# A nanobody against a Bilophila Gp49 family protein

Target, a Gp49 family protein from Bilophila: MSDLKTYIGVKRIQAEPQERNGKPGYRVIYGPDGYESWSPKDVFEAAYLPISRPDRLMVDDINDFINASDVHVEKRGEKSTLVEIEFPTGWKDYEVSSCVDPANYDEELGKQYALANIASRLWKTLGFVLQWADHGLKTT

Starting nanobody binder, numbered sequentially: QVQLVESGGGLVQAGGSLRLSCAASGSDISKYHMGWYRQAPGKQRELVAAISTKGKTLYADSVKGRFTLSRDNAKNTVYLQMNSLKPEDTAVYYCNVLLNFGYWGQGTQVTVSS

Folding the sequences together gives this model.
Amino acid sequence: MSDLKTYIGVKRIQAEPQERNGKPGYRVIYGPDGYESWSPKDVFEAAYLPISRPDRLMVDDINDFINASDVHVEKRGEKSTLVEIEFPTGWKDYEVSSCVDPANYDEELGKQYALANIASRLWKTLGFVLQWADHGLKTT
Amino acid sequence: QVQLVESGGGLVQAGGSLRLSCAASGSDISKYHMGWYRQAPGKQRELVAAISTKGKTLYADSVKGRFTLSRDNAKNTVYLQMNSLKPEDTAVYYCNVLLNFGYWGQGTQVTVSS
Repeated sequence: MSDLKTYIGVKRIQAEPQERNGKPGYRVIYGPDGYESWSPKDVFEAAYLPISRPDRLMVDDINDFINASDVHVEKRGEKSTLVEIEFPTGWKDYEVSSCVDPANYDEELGKQYALANIASRLWKTLGFVLQWADHGLKTT
Repeated sequence: QVQLVESGGGLVQAGGSLRLSCAASGSDISKYHMGWYRQAPGKQRELVAAISTKGKTLYADSVKGRFTLSRDNAKNTVYLQMNSLKPEDTAVYYCNVLLNFGYWGQGTQVTVSS
């Protein structure tokens, strides 16, 4: 009888680029025990992004995450800017900015306004992930 | 290093008005898009108004028609005129360069009573 159950988890690791057998990849270090593995480049980069500090998110981390995302900007009507962002995970977020008077429409300001709101939510989302990766789950 | 000082907050009855000021020093803000954010207890900081280097403005839906953002580049200052205030506008208000999450001033408290 199968007893398989589905679990998810997150990890914070350290790694550096390293070739092995002529193939690009990463030397990966887990936890304080120093357990090592090697990962092919494409496998590693599908699973990990760098953060600038080991214990907290910085402005550059948020900006790097946004810069790694696909951003689409569209004028809607006479006074609105719709921003769609697809993060590297494939998750999408949306934001609309609108001016009161159409004469105030400015696509670049509208884009930056919308991205500011997206970035604020992303701080919370990635902060949650980092807390889990760094401290795990509480035990009862 | 840019330093931003918010002022003009206070206690006001619903329907009232306040004018917030954001005085900058250490850098010329005329070349930056500026924003006003607010944070109520237990809530995330939210962007409520932004003004471009050319004076174009955008507002959150919750404050449209009630808040007016302006800038005086000669005084290195931005202003937020808040009219028709509601209890839901109660928060600490902060100004900043748009997308500059690495610095926040002390903010200025706005409290709107019913």

All structures and binding effects here, however plausible, are computed predictions, not measurements.

## Hydrophobic contacts of CDR2 and CDR3

Step 1 mutates binder Leu58 to Ser, Leu98 to Ala and Phe101 to Tyr. On the target, Leu58 (CDR2) rests against Ser98, Cys99, Leu109 and Tyr113, while in CDR3 Leu98 meets Gln112 and Phe101 meets Ala119 and Trp123. Predicted binding verdict: worsened. No reliable pose emerges. Lost hydrophobic packing is a plausible cause, though no single mutation can be blamed.

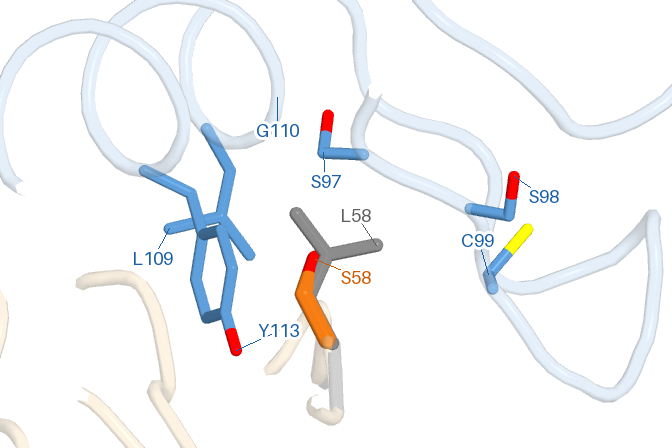
Leu58 to Ser, overlaid on the earlier pose near target Cys99, Leu109 and Tyr113, with the old side chain gray, the new orange and target residues blue. Here and below, any dashes link polar atoms that lie close in one sampled model; some don't hold up in repeat predictions, and the text doesn't count them.

Step 2 mutates only Phe101 to Leu, at the contact with target Ala119 and Trp123. As far as predicted binding goes, this is neutral. Leucine just grazes target Val59, so the aromatic contact seems dispensable. The starting design remains the template.

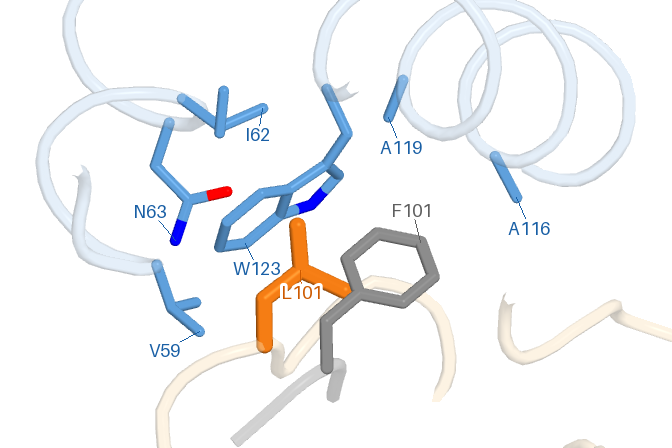
Phe101 to Leu, with target Val59, Ala119 and Trp123.

Step 3 combines Gly55 to Leu, a CDR2 position brushing target Asn104, with Leu98 to Glu, beside target Gln112. The pair appears to have no real effect on predicted binding and is dropped. Leu55 still only brushes Asn104, Glu98 finds no lasting partner, and binder Leu99 leaves target Ala116. New hydrogen bonds, from binder Ser52 to target Asp106 and from the binder's Thr57 backbone to Asn104, may offset the losses.

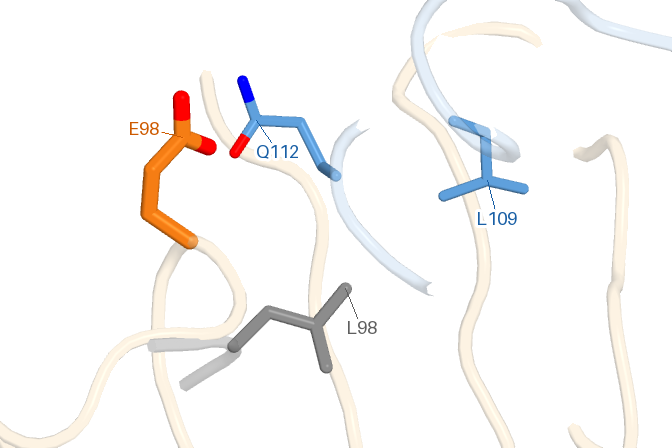
Leu98 to Glu, with target Leu109 and Gln112.

Step 4 mutates Leu58 to Met, in the patch formed by target Ser98, Cys99, Leu109 and Tyr113. Predicted binding verdict: steady, with the template unchanged. Methionine keeps all but Cys99 and adds target Ser97 and Gly110. A flexible nonpolar chain of similar size probably fills this space equally well.

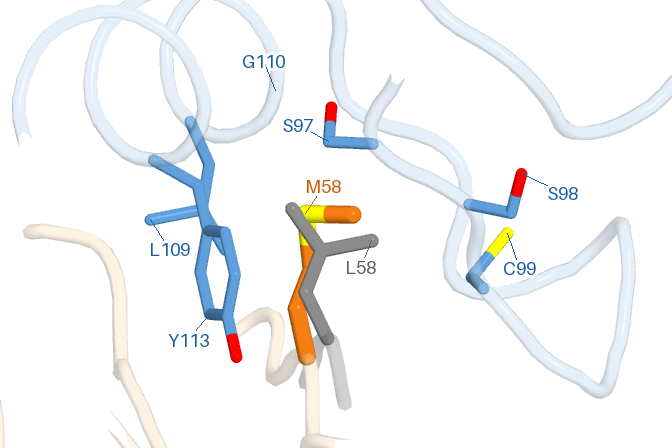
Leu58 to Met, with target Ser97, Ser98, Leu109, Gly110 and Tyr113.

## CDR1 and the neighbouring loops

Step 5 mutates His33 to Asn, Asn100 to Gln and Phe101 to Leu. His33, in CDR1, lies against target Leu109 and Gln112, Asn100 has no stable contact, and Phe101 meets target Ala119 and Trp123. For predicted binding, the set is beneficial, and it becomes the template. Asn33 keeps Leu109 and hydrogen-bonds to Gln112, Gln100 stays unengaged, and Leu101 skims target Val59. Since Leu101 alone is neutral, the new amide bond is a reasonable explanation, but it is not isolated.

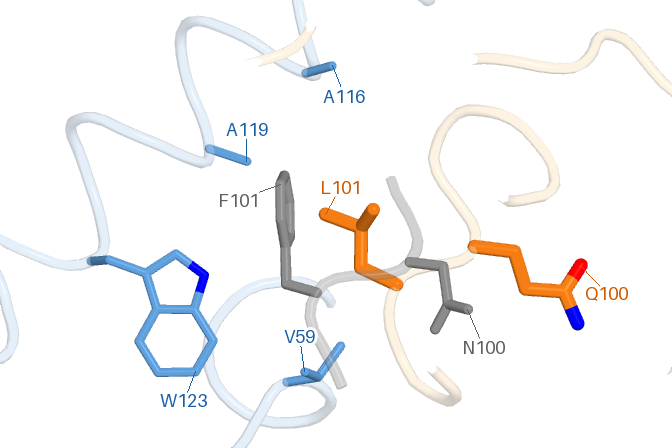
Phe101 to Leu and Asn100 to Gln, with target Val59, Ala119 and Trp123.

Step 6 mutates Ser52 to Gln, where CDR2 presses on target Leu109. This appears to impair predicted binding severely. The complex has no dependable pose, perhaps because the longer side chain cannot fit so close to the target helix.

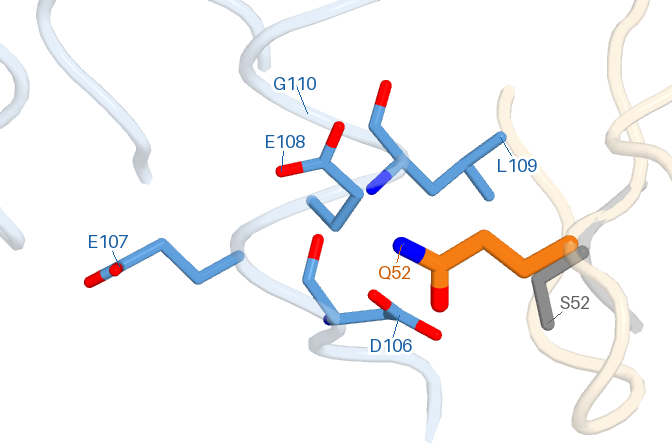
Ser52 to Gln, overlaid on the earlier pose near target Asp106, Glu108 and Leu109.

Step 7 pairs Lys56 to Arg with Leu58 to Asn. Lys56 hydrogen-bonds to the target's Ala103 backbone and lies along Asn104 and Asp106, while Leu58 covers the Leu109 and Tyr113 patch. Predicted binding verdict: greatly worsened. The placement is too uncertain to assign contacts. A polar amide probably suits that patch poorly, though the bulkier head of arginine could also interfere.

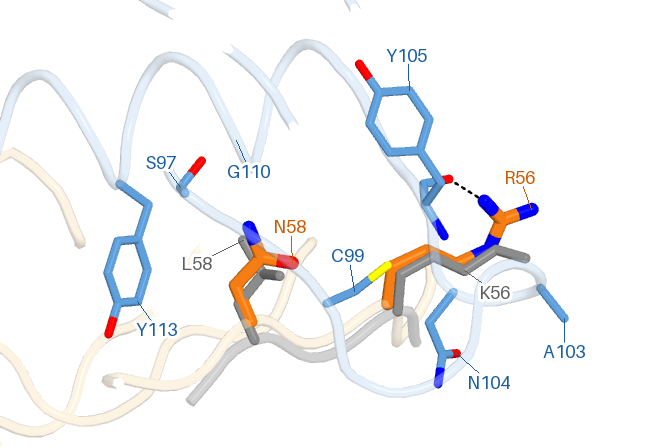
Leu58 to Asn and Lys56 to Arg, with target Cys99, Ala103, Asn104 and Tyr113.

Step 8 mutates Thr57 to Leu, a CDR2 residue whose backbone hydrogen-bonds to target Asn104. As far as predicted binding goes, this is detrimental. The bond survives, so the contacts do not explain the loss. Threonine's branched shape may help hold the local backbone.

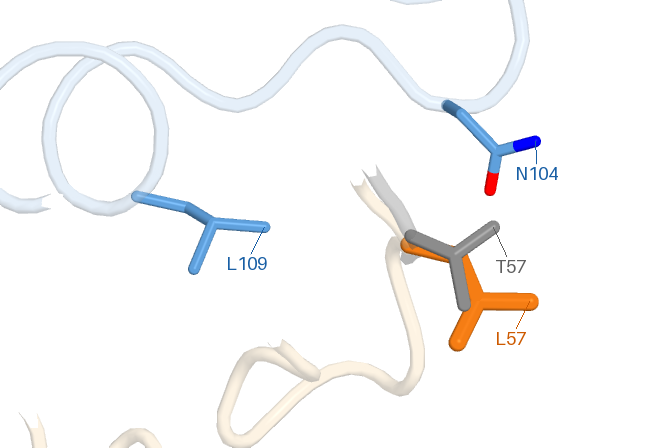
Thr57 to Leu, with target Asn104 and Leu109.

## CDR3 and the target helices

Step 9 mutates Leu99 to Asp and Gln100 to Arg. Leu99 lies across target Gln112, Leu115 and Ala116, and Gln100 has no regular partner. The pair appears to improve predicted binding and enters the template. Asp99 retains only Gln112, and Arg100 makes no lasting contact, leaving the gain unexplained by this pose.

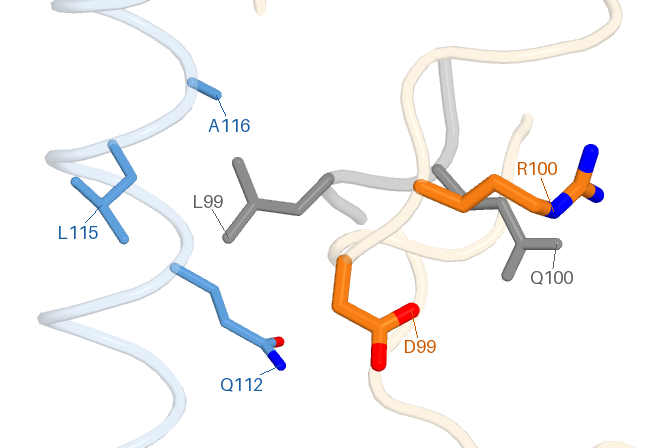
Leu99 to Asp and Gln100 to Arg, with target Gln112, Leu115 and Ala116.

Step 10 mutates Asn33 to Gln, Leu58 to Gly and Leu101 to Ser. On the target, Asn33 touches Leu109 and bonds to Gln112, Leu58 covers the Tyr113 patch, and Leu101 grazes Val59 and Asn63. Predicted binding verdict: greatly worsened. No credible pose results. Emptying position 58 is a likely contributor, in line with steps 1 and 7, although all three involve other mutations.

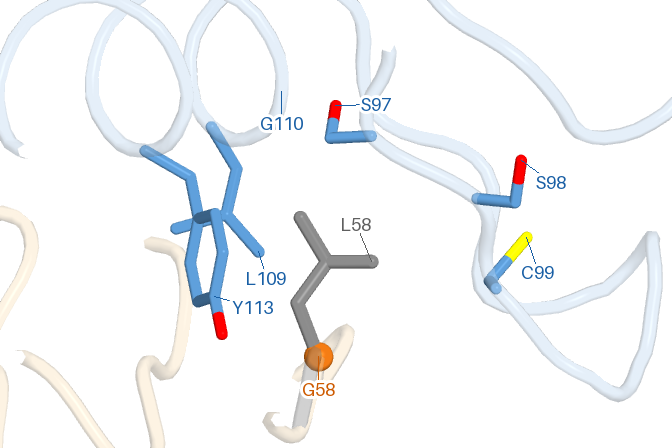
Leu58 to Gly, overlaid on the earlier pose near target Cys99, Leu109 and Tyr113.

Step 11 mutates Leu98 to Phe, next to target Gln112. For predicted binding this is neutral, and the template keeps leucine. The ring adds target Ala116, but binder Asp99 loses its packing against Gln112, so the changes may cancel.

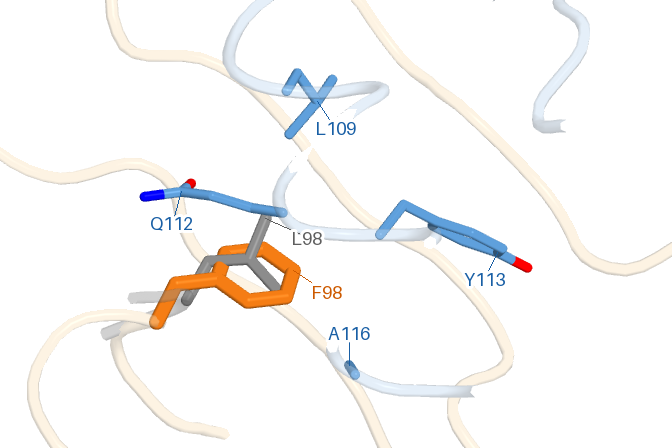
Leu98 to Phe, with target Gln112, Tyr113 and Ala116.

Step 12 combines Asp99 to Tyr, at target Gln112, with Leu101 to Ser, loosely beside target Val59 and Asn63. Together they appear to impair predicted binding severely. Tyr99 lies on target Leu115 and Ala116 instead, and Ser101 only brushes Val59. Losing the aspartate or the leucine may unsettle CDR3 in a way the new packing cannot repay.

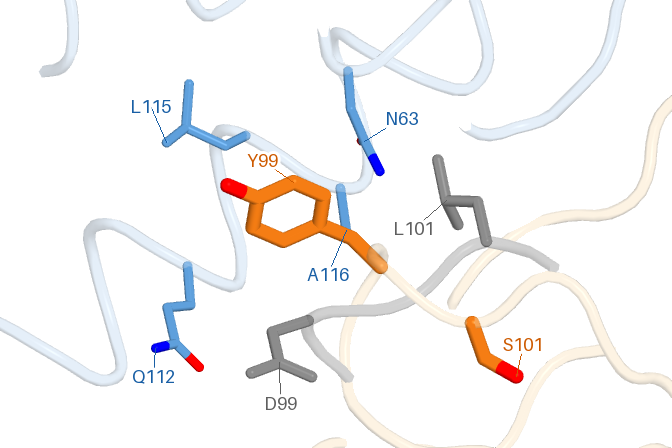
Asp99 to Tyr and Leu101 to Ser, with the earlier binder overlaid on the new pose near target Asn63, Gln112, Leu115 and Ala116.

Step 13 mutates Gly102 to Met, at a CDR3 position in faint contact with target Val59. Predicted binding verdict: improved, giving a new template. Met102 itself still only skims Val59. Elsewhere, binder Asn33 now packs against target Gln112, and binder Asp99 trades packing for a hydrogen bond to that residue, while nearing the like-charged target Glu108. The benefit is probably indirect, since replacing glycine restricts a loop's shape.

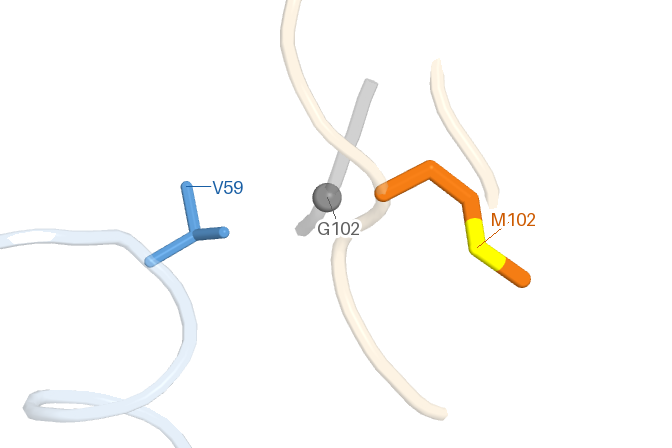
Gly102 to Met, with target Val59.

Step 14 mutates Asn33 to Phe, Arg100 to Asn and Met102 to Gly. In this template, Asn33 contacts target Leu109 and bonds to Gln112, Arg100 forms salt bridges with target Asp60 and Asp64 and touches Asn63, and Met102 grazes Val59. As far as predicted binding goes, the set is detrimental.

Phe33 touches target Glu108, Leu109 and Gln112 without the hydrogen bond, Asn100 just reaches Val59 and Asn63, and Gly102 brushes Val59. Binder Lys64 gains a bond to the target's Ser98 backbone, but the backbones of binder Arg45 and Thr57 lose theirs to target Ser120 and Asn104. The missing salt bridges and the reversal of step 13 may outweigh relief of the repulsion between binder Asp99 and target Glu108.

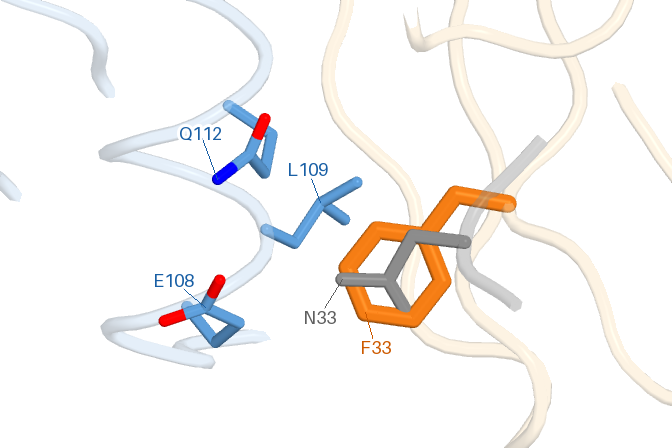
Asn33 to Phe, with target Glu108, Leu109 and Gln112.

Step 15 mutates Asp99 to Leu and Leu101 to Phe, the starting residues. Asp99 bonds to target Gln112 near Glu108, and the Leu101 backbone bonds to target Asn63. The pair appears to impair predicted binding. Leu99 packs against target Gln112 and Leu115, and Phe101 keeps the backbone bond while meeting target Val59, Ala116 and Ala119, but binder Tyr103 leaves target Met58. As in step 12, bulk here may cost CDR3 a better arrangement.

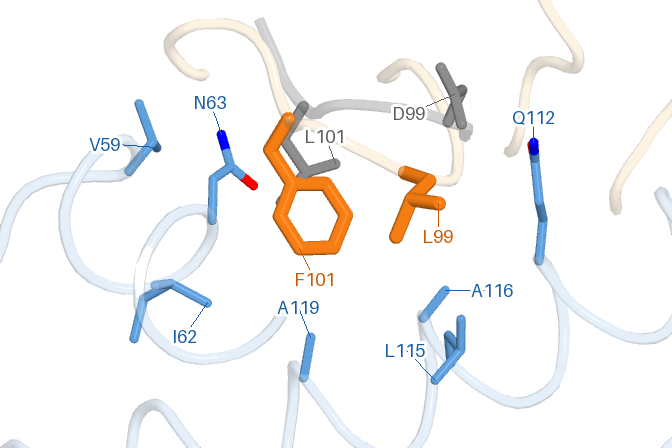
Leu101 to Phe and Asp99 to Leu, with target Val59, Asn63, Gln112, Leu115 and Ala119.

## Around target Leu109

Step 16 mutates Ser52 to Gly, where serine hydrogen-bonds to target Asp106 and leans on Leu109. Predicted binding verdict: improved, and Gly52 joins the template. Glycine only grazes Leu109, and binder Asn33 and Asp99 both lose their bonds to target Gln112. The contacts do not account for the gain, but together with step 6 it suggests that space here is tight.

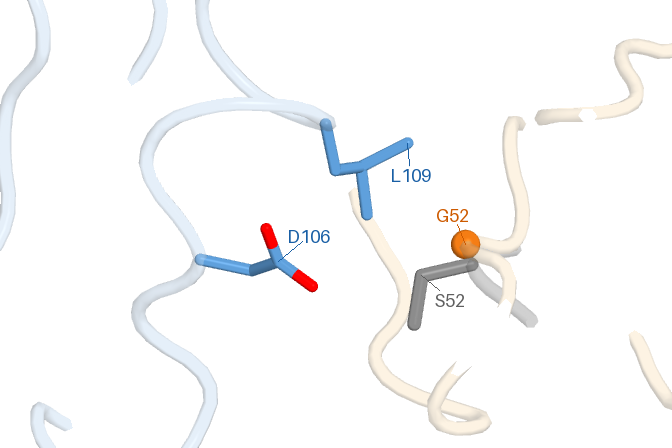
Ser52 to Gly, with target Asp106 and Leu109.

Step 17 mutates Asn33 to Asp, Ala50 to Thr (CDR2) and Leu98 to Tyr, which rest on target Leu109, Tyr113 and Gln112 respectively. For predicted binding, the set is strongly detrimental. No trustworthy pose is found. Asp33 may be repelled by target Glu108, or Thr50 may crowd Tyr113. Ring size at 98 is a weaker suspect, given step 11.

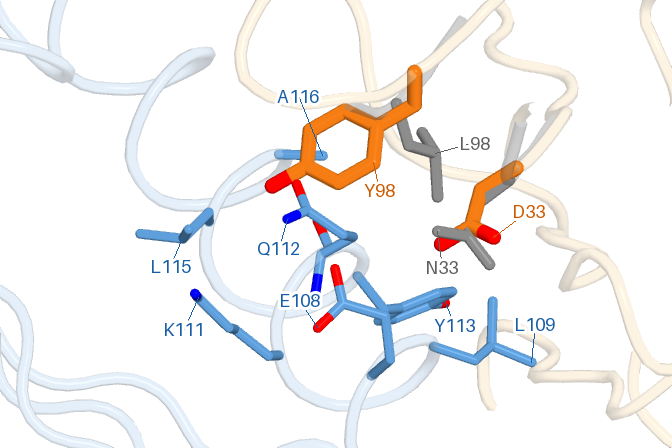
Asn33 to Asp and Leu98 to Tyr, overlaid on the earlier pose near target Glu108, Leu109, Gln112 and Tyr113.

## The whole interface

The best design comes from step 16 and carries Asn33, Gly52, Asp99, Arg100, Leu101 and Met102. Its modelled interface is confident, and its predicted binding is far better than at the start.

Final sequence: QVQLVESGGGLVQAGGSLRLSCAASGSDISKYNMGWYRQAPGKQRELVAAIGTKGKTLYADSVKGRFTLSRDNAKNTVYLQMNSLKPEDTAVYYCNVLDRLMYWGQGTQVTVSS

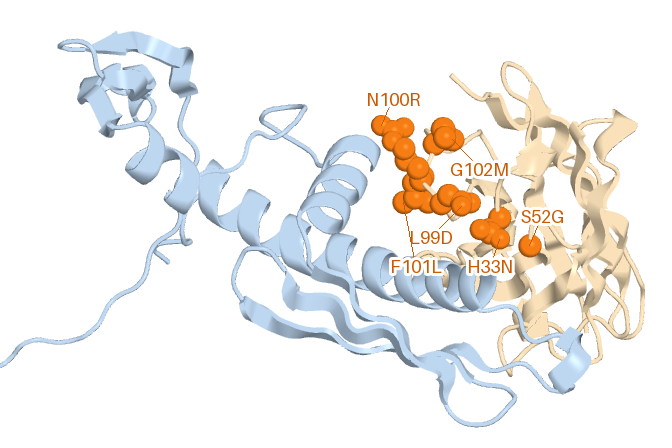
The final complex, with the target pale blue, the binder pale orange and side chains that differ from the start as orange spheres.

The predictions favor close cover of target Leu109 and Tyr113. Binder position 58 suits leucine or methionine, supported by Leu47, Ala50 and the Ala60 backbone at Tyr113. Position 52 does best with glycine and position 33 with asparagine, although its bond to target Gln112 is absent from the final model. Binder Lys56 and Thr57 are worth keeping beside the target's Ala103 to Asp106 stretch.

In CDR3, the predictions favor Asp99 and Arg100 as a pair, despite the nearby target Glu108 and salt bridges seen only in an intermediate template. They also favor methionine over glycine at 102. Binder Leu101 and Tyr103 cover target Met58, Val59, Asp60 and Asn63 between them, while position 98 tolerates some variety.

The clearest things to avoid are lengthening binder position 52 and placing leucine at 57. Small or polar residues at 58, and large hydrophobic ones replacing Asp99, also look unfavorable, though only in combined mutations. Extra packing does not by itself improve predicted binding to this target.